# Changes to an antibody Fv against a DUF6968 domain-containing protein

Target, a DUF6968 domain-containing protein from Oxalobacteraceae: MKIENPTIIATEEIIWLREDGDEILIQANVGKPYEQVGAWACPAALIGVDGRYPDIVGGSSMQALHLAIRLIRQRLEHLIDAGEVLLYRNDRNCRWDLDSLNTSFGLG

Starting Fv, numbered sequentially along each chain: VH: QVQLQQSGPELVKPGASVKISCKASGYTFTKYDMNWVKQRPGQGLEWIGRIYPNSGRTNYSEKFKGKATLTADKSSSTAYMHLSSLTSVDSAVYFCAREYYDDDSSALMDYWGQGTSVTVSS VL: DILLTQSPAILSVSPGERVSLSCRASQSIEFFLHWYQQRTNGSPRPLIKYASELVSGIPSRFSGSGSGTDFTLNINSVESEDIADYFCQQVYSPTYTFGAGTKLELK

The two are predicted to dock like this:
Amino acid sequence: MKIENPTIIATEEIIWLREDGDEILIQANVGKPYEQVGAWACPAALIGVDGRYPDIVGGSSMQALHLAIRLIRQRLEHLIDAGEVLLYRNDRNCRWDLDSLNTSFGLG
Amino acid sequence: QVQLQQSGPELVKPGASVKISCKASGYTFTKYDMNWVKQRPGQGLEWIGRIYPNSGRTNYSEKFKGKATLTADKSSSTAYMHLSSLTSVDSAVYFCAREYYDDDSSALMDYWGQGTSVTVSS
Amino acid sequence: DILLTQSPAILSVSPGERVSLSCRASQSIEFFLHWYQQRTNGSPRPLIKYASELVSGIPSRFSGSGSGTDFTLNINSVESEDIADYFCQQVYSPTYTFGAGTKLELK
């Protein structure tokens, strides 16, 4: 279910601002899709929130990649909906919201 | 080594309140959510809620809103649960449990306290 | 809240038997399900995370499968130390829930 030492092909770094100025660095990672018997799988992780997921299965490399990105978006959306504050690493005055999630990770 | 030491058994009358403690050691208390879980005799586990000790931010199961109040004291590395207006259905063992996985974040309850028995009797 | 229904409530087995414990969610939770073991008079301990991932230090006779709404915990050759209660937990929602548990007992 998990390929060893996946090749990471995309990363988004997000600052999770907990109250009292405590910060967690979230790393949203997507790895290179690889072929399984009758399917494709895509490594995915949300380090700082859920950790590394089981590799995401799809019918094609494109579908597996899409489903991995979509999962990450959903989990970040759950945090925002719960009232958590997510900031851009390169601009601490800028918050992630549903529009920025759509821009960076696609529509939910 | 991570330890969660809970306060001792409570025997209380209906309508009373109780405050259970969970003292953490062996890790940075303020960096991990602390969960509380109810288990009645011969029953399953019920999630009550969690607290992030650094900020005091809480999330509660809808069933336990108004029944349980979670707090934390950063200076003593101790989480607390206050249960109010106790009735016989509140008689249970209550656990605290740390949320952990390989990094600074959450979802797996890896270490649990020993449990605190609360008995509500007339 | 997301409801988790575990079945059977009680499962009687002999050592060496293969067993399967079911957990069904009231809505899709993808793979966001953990399994815990609780021995008599003990505290729960994690066995399986994210439906199928064996927690470090847990014997390989334990395995998990499923996604969406239907999940299974397997023990391929039960040992006497496996006599315990088993609980599933969903972490799909920030509002966690547990199943009611399956009690595994000796025949």

All structures and binding effects were predicted from modelled interfaces, not measured.

## Mutant 1

For the binder carrying heavy-chain Thr30Arg and light-chain Phe31Asn and Ser52Pro, predicted association with the target was strongly disfavored relative to the running best, then the starting Fv. The mutant could not be placed reliably on the target.

Light-chain Phe31, in CDR-L1, had rested against target Tyr53, Pro54, Ile56 and Leu71, a largely hydrophobic patch that a small, polar asparagine would cover poorly. Heavy-chain Thr30 had only grazed target Asp22, and light-chain Ser52 had no consistent partner. Losing the ring was a plausible cause, though the changes were not separated.

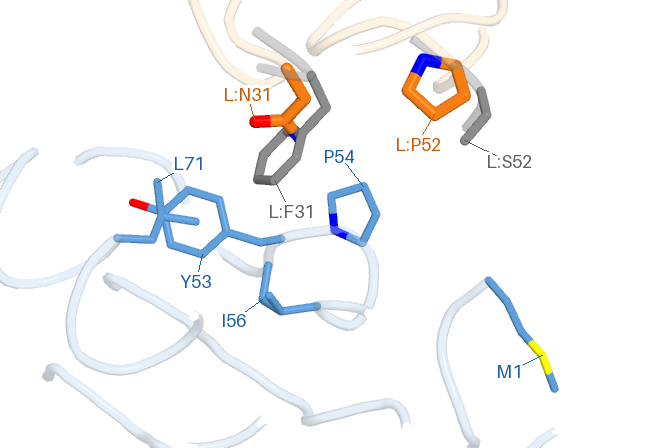
Light-chain Phe31Asn and Ser52Pro with target Tyr53, Pro54, Ile56 and Leu71, showing old side chains in gray, new ones in orange and target residues in blue. Here and below, any dashes link polar atoms that lie close in one sampled model; the discussion ignores those that don't recur across predictions.

## Mutant 2

Versus the running best, light-chain Phe32Trp with Ser52Phe was predicted to bind far worse. Again, no dependable pose emerged. Light-chain Phe32 had sat against target Tyr53 and the helix residues Leu71 and Arg75, where tryptophan may have been too bulky. However, both this mutant and the previous one replaced light-chain Ser52, so a disturbed CDR-L2 was also possible.

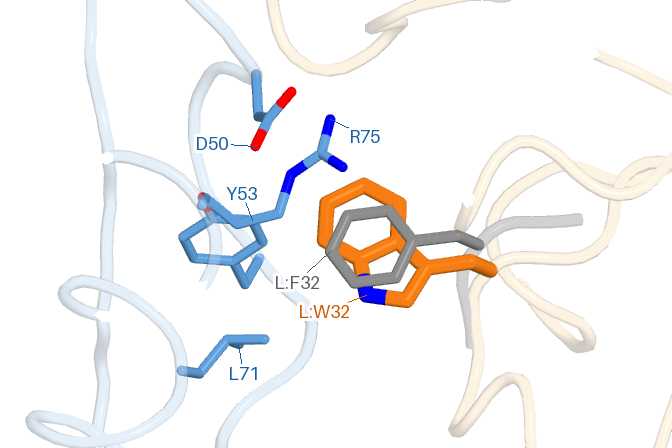
Light-chain Phe32Trp with target Asp50, Tyr53, Leu71 and Arg75.

## Mutant 3

Heavy-chain Ser55Arg with Tyr101Val appeared highly beneficial to predicted binding, and the pair entered the running best.

In CDR-H2, Arg55 kept the serine's contact with target Glu19 and added a hydrogen bond through its own backbone. Heavy-chain Tyr52, Asn54 and Arg57 also gained contacts with that glutamate. In CDR-H3, Tyr101 had only brushed target Gly48 and Val49, whereas Val101 settled against both. A compact hydrophobic side chain may have fitted this loop better, but either change could have driven the gain.

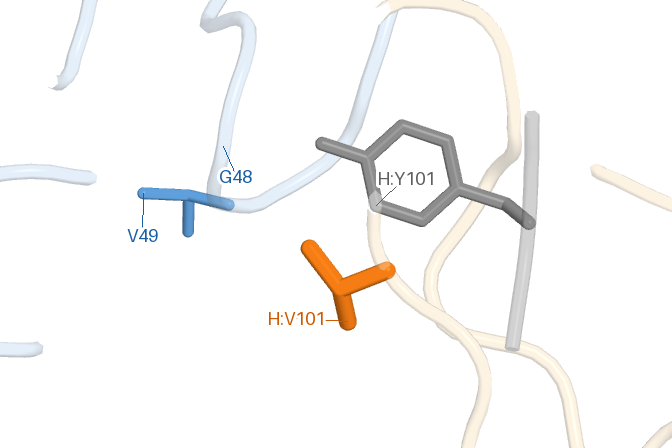
Heavy-chain Tyr101Val with target Gly48 and Val49, the old binder laid onto the new pose.

## Mutant 4

In the heavy-chain Tyr52Arg mutant, the modelled interaction with the target was greatly weakened. Tyr52 had lain against target Arg18, Glu19 and Asp22 and hydrogen-bonded to the aspartate. Arginine gave up these contacts and brought a positive charge close to target Arg18, which probably repelled it. Heavy-chain Asp33 also lost its salt bridge to Arg18, and heavy-chain Asn54 and Arg55 lost hydrogen bonds to target Glu19.

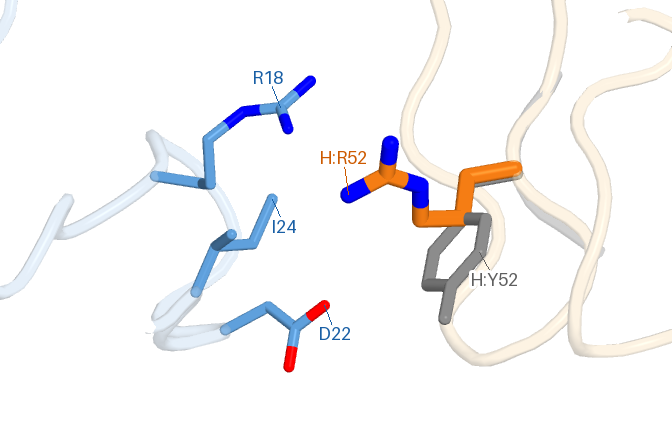
Heavy-chain Tyr52Arg with target Arg18, Asp22 and Ile24, the old binder laid onto the new pose.

## Mutant 5

The heavy-chain Tyr52Asp mutant, set against the running best, was a much weaker predicted binder. The short aspartate found no lasting partner, and the bridge from heavy-chain Asp33 to target Arg18 was lost again. Since both charges fared badly, the position probably depended on tyrosine's broad ring and hydroxyl, which could span a surface of mixed charge.

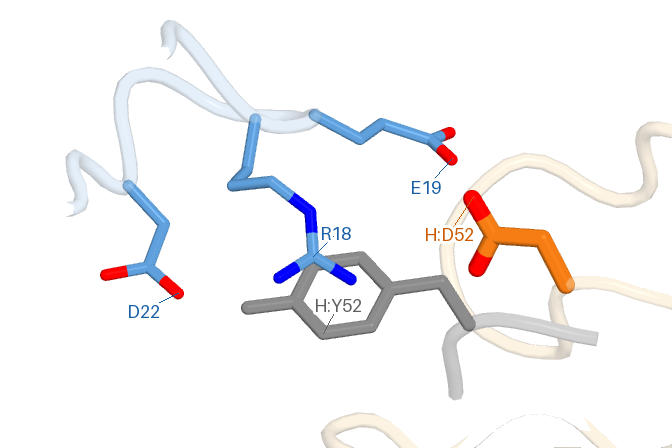
Heavy-chain Tyr52Asp with target Arg18, Glu19 and Asp22.

## Mutant 6

One would expect the mutant with heavy-chain Asp33Asn and Val101Tyr to bind far more weakly than the running best. In CDR-H1, neutral Asn33 could not keep the salt bridge to target Arg18. The restored Tyr101 only skimmed target Val49, where valine had fitted against both Gly48 and Val49. Heavy-chain Tyr52 also lost contact with target Glu19 and Asp22. This mutant alone could not show which change mattered more.

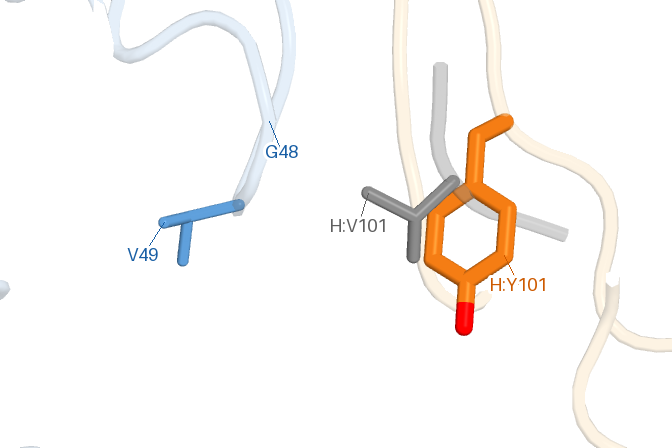
Heavy-chain Val101Tyr with target Gly48 and Val49.

## Mutant 7

With heavy-chain Tyr52Gln and Asn54Ala, the computed association was heavily disfavored relative to the running best. Gln52 hydrogen-bonded to target Glu84 instead of covering Arg18, Glu19 and Asp22. Ala54, lacking a polar side chain, could not keep asparagine's hydrogen bond to target Glu19. The result was consistent with a need for the ring at heavy-chain position 52, although the alanine may have contributed.

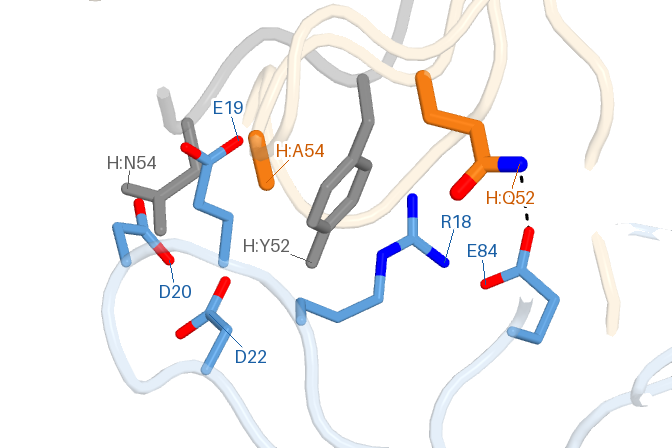
Heavy-chain Tyr52Gln and Asn54Ala with target Arg18, Glu19, Asp20, Asp22 and Glu84.

## Mutant 8

Heavy-chain Arg55Tyr together with light-chain Tyr50Asn and Glu53Leu was predicted to bind much worse than the running best. Heavy-chain Tyr55 leaned on target Arg18 and Glu19 but lacked the earlier backbone hydrogen bond to Glu19.

In CDR-L2, Asn50 lost tyrosine's hydrogen bond to the target Asp50 backbone and its contact with target Pro54. Light-chain Leu53 could not form glutamate's salt bridge to target Lys2. New contacts elsewhere evidently did not compensate, and the cost could not be assigned to one change.

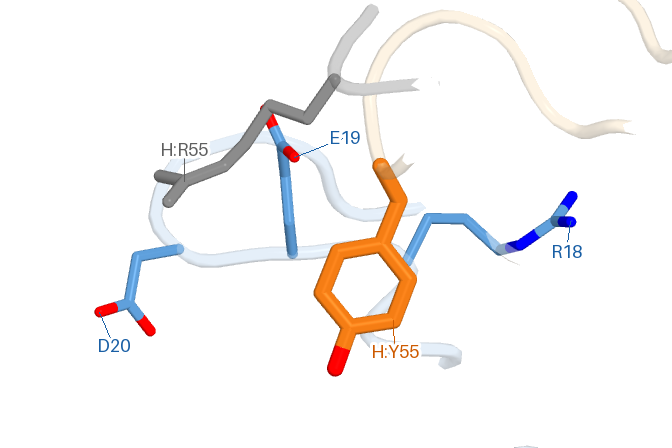
Heavy-chain Arg55Tyr with target Arg18, Glu19 and Asp20.

## Mutant 9

Heavy-chain Ser106Asn appeared detrimental to binding in the prediction. This CDR-H3 serine had made only glancing contact with target Asp50, while the longer asparagine pressed against it and hydrogen-bonded to the target Arg52 backbone. Heavy-chain Asn54 lost its hydrogen bond to target Glu19, but the contacts offered no clear explanation for the decline.

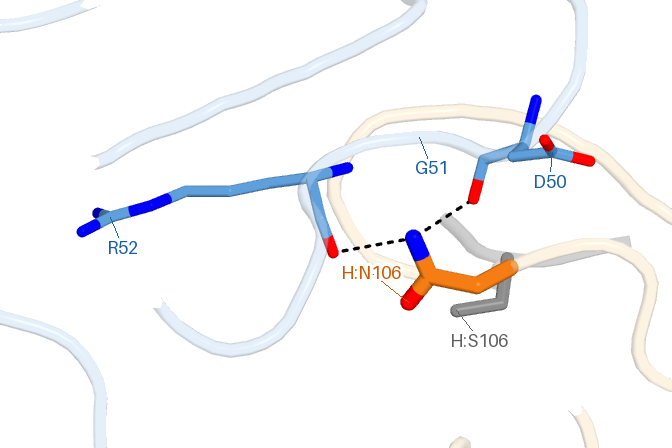
Heavy-chain Ser106Asn with target Asp50, Gly51 and Arg52.

## Mutant 10

In the light-chain Glu53Tyr mutant, the predicted interaction was roughly preserved, and the running best kept its glutamate. Tyrosine gave up the salt bridge to target Lys2 but lay against target Met1, Lys2 and Pro54 and hydrogen-bonded to the Met1 backbone. Heavy-chain Asp104 took over the pairing with Lys2. These gains may have offset the lost bridge, and this position did not seem to require a charge.

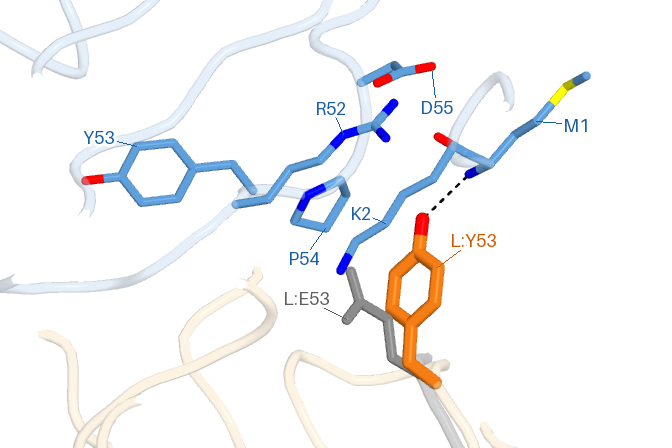
Light-chain Glu53Tyr with target Met1, Lys2, Arg52, Tyr53, Pro54 and Asp55.

## Mutant 11

The light-chain Tyr50Gly mutant was a weaker modelled binder than the running best. Without a side chain, the position neither reached the target Asp50 backbone nor covered target Pro54. Heavy-chain Val101 and Asp103 also lost contact with target Gly48 and Ile47, respectively. Some contacts formed elsewhere, but this isolated change suggested that the tyrosine's ring and hydrogen bond were useful.

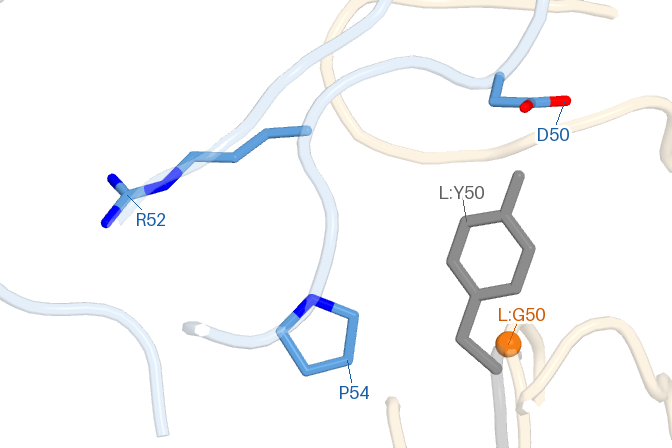
Light-chain Tyr50Gly with target Asp50, Arg52 and Pro54.

## Mutant 12

The mutant combining heavy-chain Tyr52Leu and light-chain Val91Pro would be expected to bind more weakly than the running best. Heavy-chain Leu52 still touched target Arg18 and Glu19 but lost Asp22, including the hydrogen bond. In CDR-L3, Pro91 retained valine's backbone hydrogen bond to target Arg75. The decline was milder than with the other replacements of heavy-chain Tyr52, perhaps because leucine kept part of the ring's coverage. The proline's share was unknown.

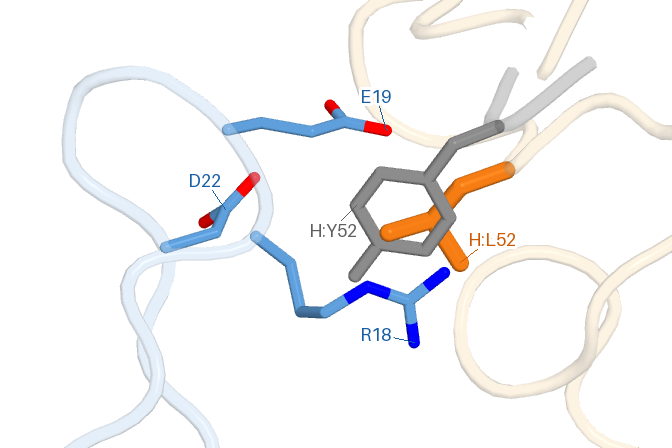
Heavy-chain Tyr52Leu with target Arg18, Glu19 and Asp22.

## Mutant 13

For the binder carrying light-chain Pro94Arg, predicted association was favored over the running best, and the change was kept. The CDR-L3 proline had scarcely reached target Ala82. Arginine placed its charge near target Arg18, normally an unfavorable arrangement, and heavy-chain Asn54 lost its hydrogen bond to target Glu19. These contacts did not explain the gain.

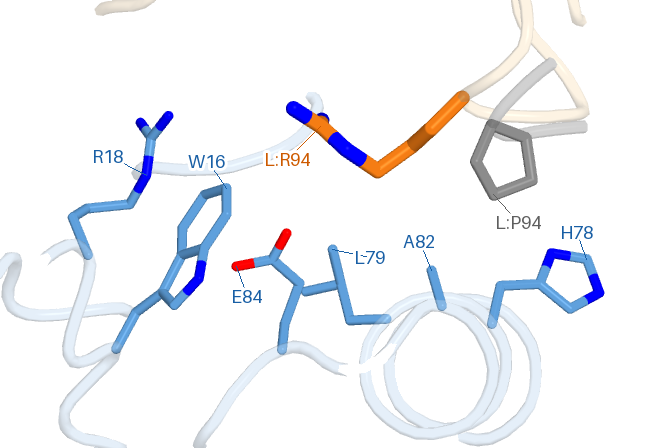
Light-chain Pro94Arg with target Trp16, Arg18, His78, Leu79, Ala82 and Glu84.

## Mutant 14

Versus the running best, heavy-chain Arg57Ser and Ser105Asp with light-chain Val91Arg was computed to bind better. All three were carried forward.

Heavy-chain Arg57 had formed a salt bridge with target Glu84 but also sat near the like-charged Arg18. The small Ser57 gave up both and hydrogen-bonded to target Asp22 through its side chain and backbone. Heavy-chain Arg55 shifted its backbone hydrogen bond from target Glu19 to Asp22, while heavy-chain Tyr52 lost its hydrogen bond to Asp22 and reached target Ile24.

Heavy-chain Asp105 made a backbone-to-backbone hydrogen bond with target Arg52, where serine had hardly engaged the target. Light-chain Arg91 kept the backbone bond to target Arg75, despite their like charges, and added a salt bridge to target Asp50 and a hydrogen bond to the Val49 backbone. Better polar pairing plausibly helped, but no single change could be credited.

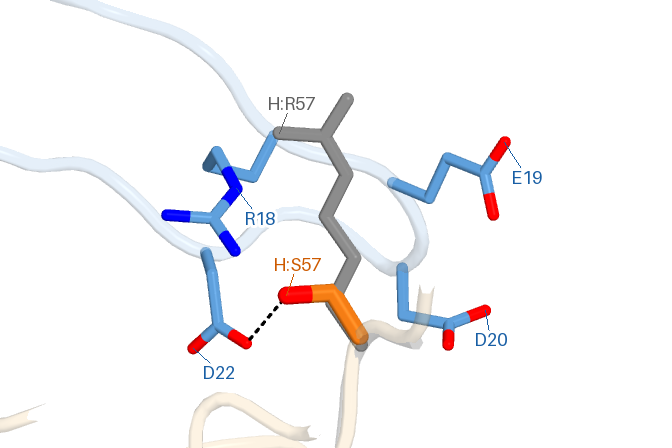
Heavy-chain Arg57Ser with target Arg18, Glu19, Asp20 and Asp22, the old binder laid onto the new pose.

## Mutant 15

Heavy-chain Asp33Asn appeared essentially inconsequential for predicted binding and was not adopted. The salt bridge to target Arg18 disappeared without a replacement, so it seemed dispensable in this background. That pointed toward heavy-chain Val101Tyr as the costlier change in mutant 6, though the surrounding sequence had since changed.

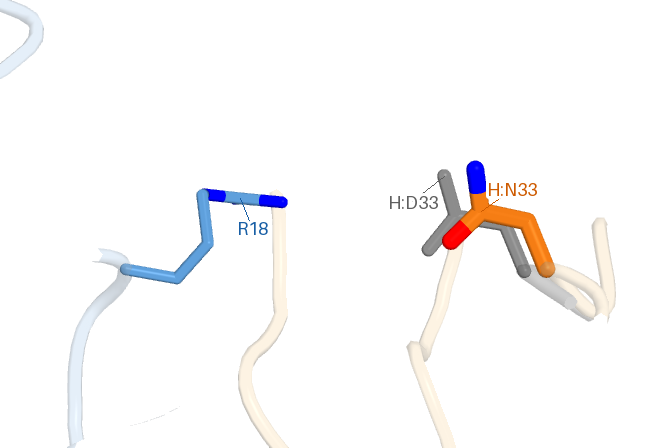
Heavy-chain Asp33Asn with target Arg18.

## Mutant 16

With heavy-chain Gly56Leu and Val101Met and light-chain Arg94Thr, the modelled interaction was sharply weakened. Heavy-chain Leu56 lost glycine's backbone hydrogen bond to target Asp22, as did neighboring Arg55, perhaps because the loop needed glycine's conformational freedom. Heavy-chain Met101 touched target Val49 but no longer Gly48. Light-chain Arg94 had rested against target Trp16 in the running best, and the shorter threonine made no stable contact. Any of these losses could have contributed.

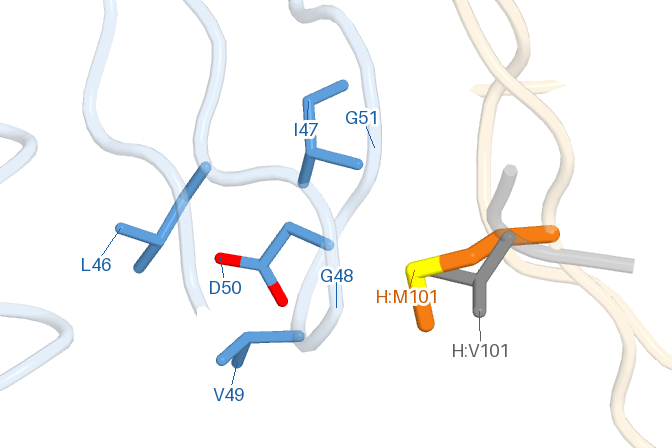
Heavy-chain Val101Met with target Ile47, Gly48, Val49 and Asp50.

## Mutant 17

The mutant with heavy-chain Asp33Asn and Asn54Asp and light-chain Tyr50His, set against the running best, was a far weaker predicted binder. Heavy-chain Asn33 again lacked the bridge to target Arg18, a loss tolerated on its own, so the other changes were likelier causes.

Heavy-chain Asn54 had hydrogen-bonded to target Asp22, whereas Asp54 put a negative charge beside it, and heavy-chain Ser57 lost its backbone bond there. Light-chain His50 still met target Pro54 but lost Tyr53 and the hydrogen bond to the Asp50 backbone.

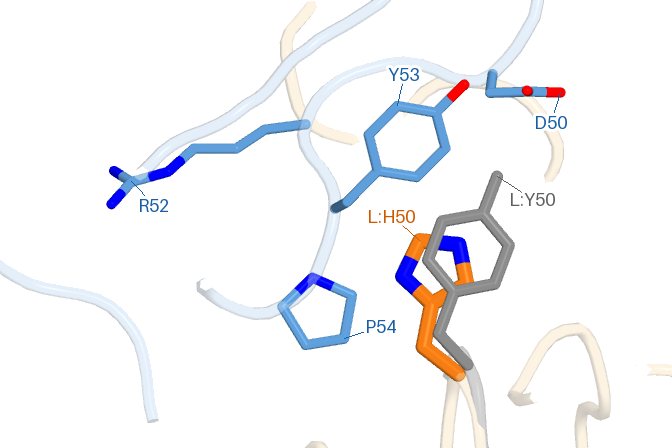
Light-chain Tyr50His with target Asp50, Arg52, Tyr53 and Pro54.

## Final design and target preferences

The best design overall was mutant 14, with a confidently modelled interface and much better predicted binding than the starting Fv. It carried heavy-chain Ser55Arg, Arg57Ser, Tyr101Val and Ser105Asp, and light-chain Val91Arg and Pro94Arg.

Final sequence: VH: QVQLQQSGPELVKPGASVKISCKASGYTFTKYDMNWVKQRPGQGLEWIGRIYPNRGSTNYSEKFKGKATLTADKSSSTAYMHLSSLTSVDSAVYFCAREYVDDDDSALMDYWGQGTSVTVSS VL: DILLTQSPAILSVSPGERVSLSCRASQSIEFFLHWYQQRTNGSPRPLIKYASELVSGIPSRFSGSGSGTDFTLNINSVESEDIADYFCQQRYSRTYTFGAGTKLELK

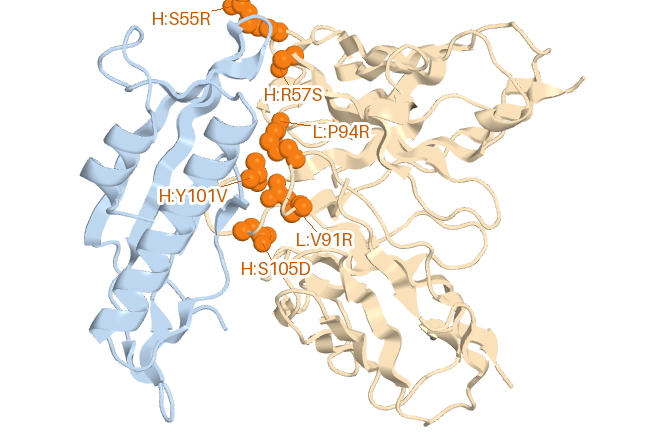
The final complex, with the target in pale blue, the binder in pale orange and side chains that differ from the start as orange spheres.

Around target Asp22, the predictions favored aromatic heavy-chain Tyr52 beside a hydrogen-bonding loop of Asn54, Arg55, Gly56 and Ser57. At target Gly48 and Val49, they favored compact, hydrophobic heavy-chain Val101. The best design met target Asp50 with positively charged light-chain Arg91, and target Arg52 with the CDR-H3 backbone. Light-chain Arg94 was favored near target Trp16 for reasons that remained unclear.

Target Tyr53, Pro54 and Leu71 appeared to suit the rings of light-chain Phe31, Phe32 and Tyr50, though only Tyr50 was tested alone. The backbone of light-chain Arg91 and Tyr92 held target Arg75. The salt bridges from heavy-chain Asp33 and light-chain Glu53 each seemed optional.

The predictions argued against charged replacements for heavy-chain Tyr52, asparagine at heavy-chain position 106, and removing the light-chain Tyr50 side chain. Less certainly, since these came only in combinations, they disfavored an acid at heavy-chain position 54, larger side chains at heavy-chain positions 56 and 101, and replacing the CDR-L1 phenylalanines or light-chain Ser52.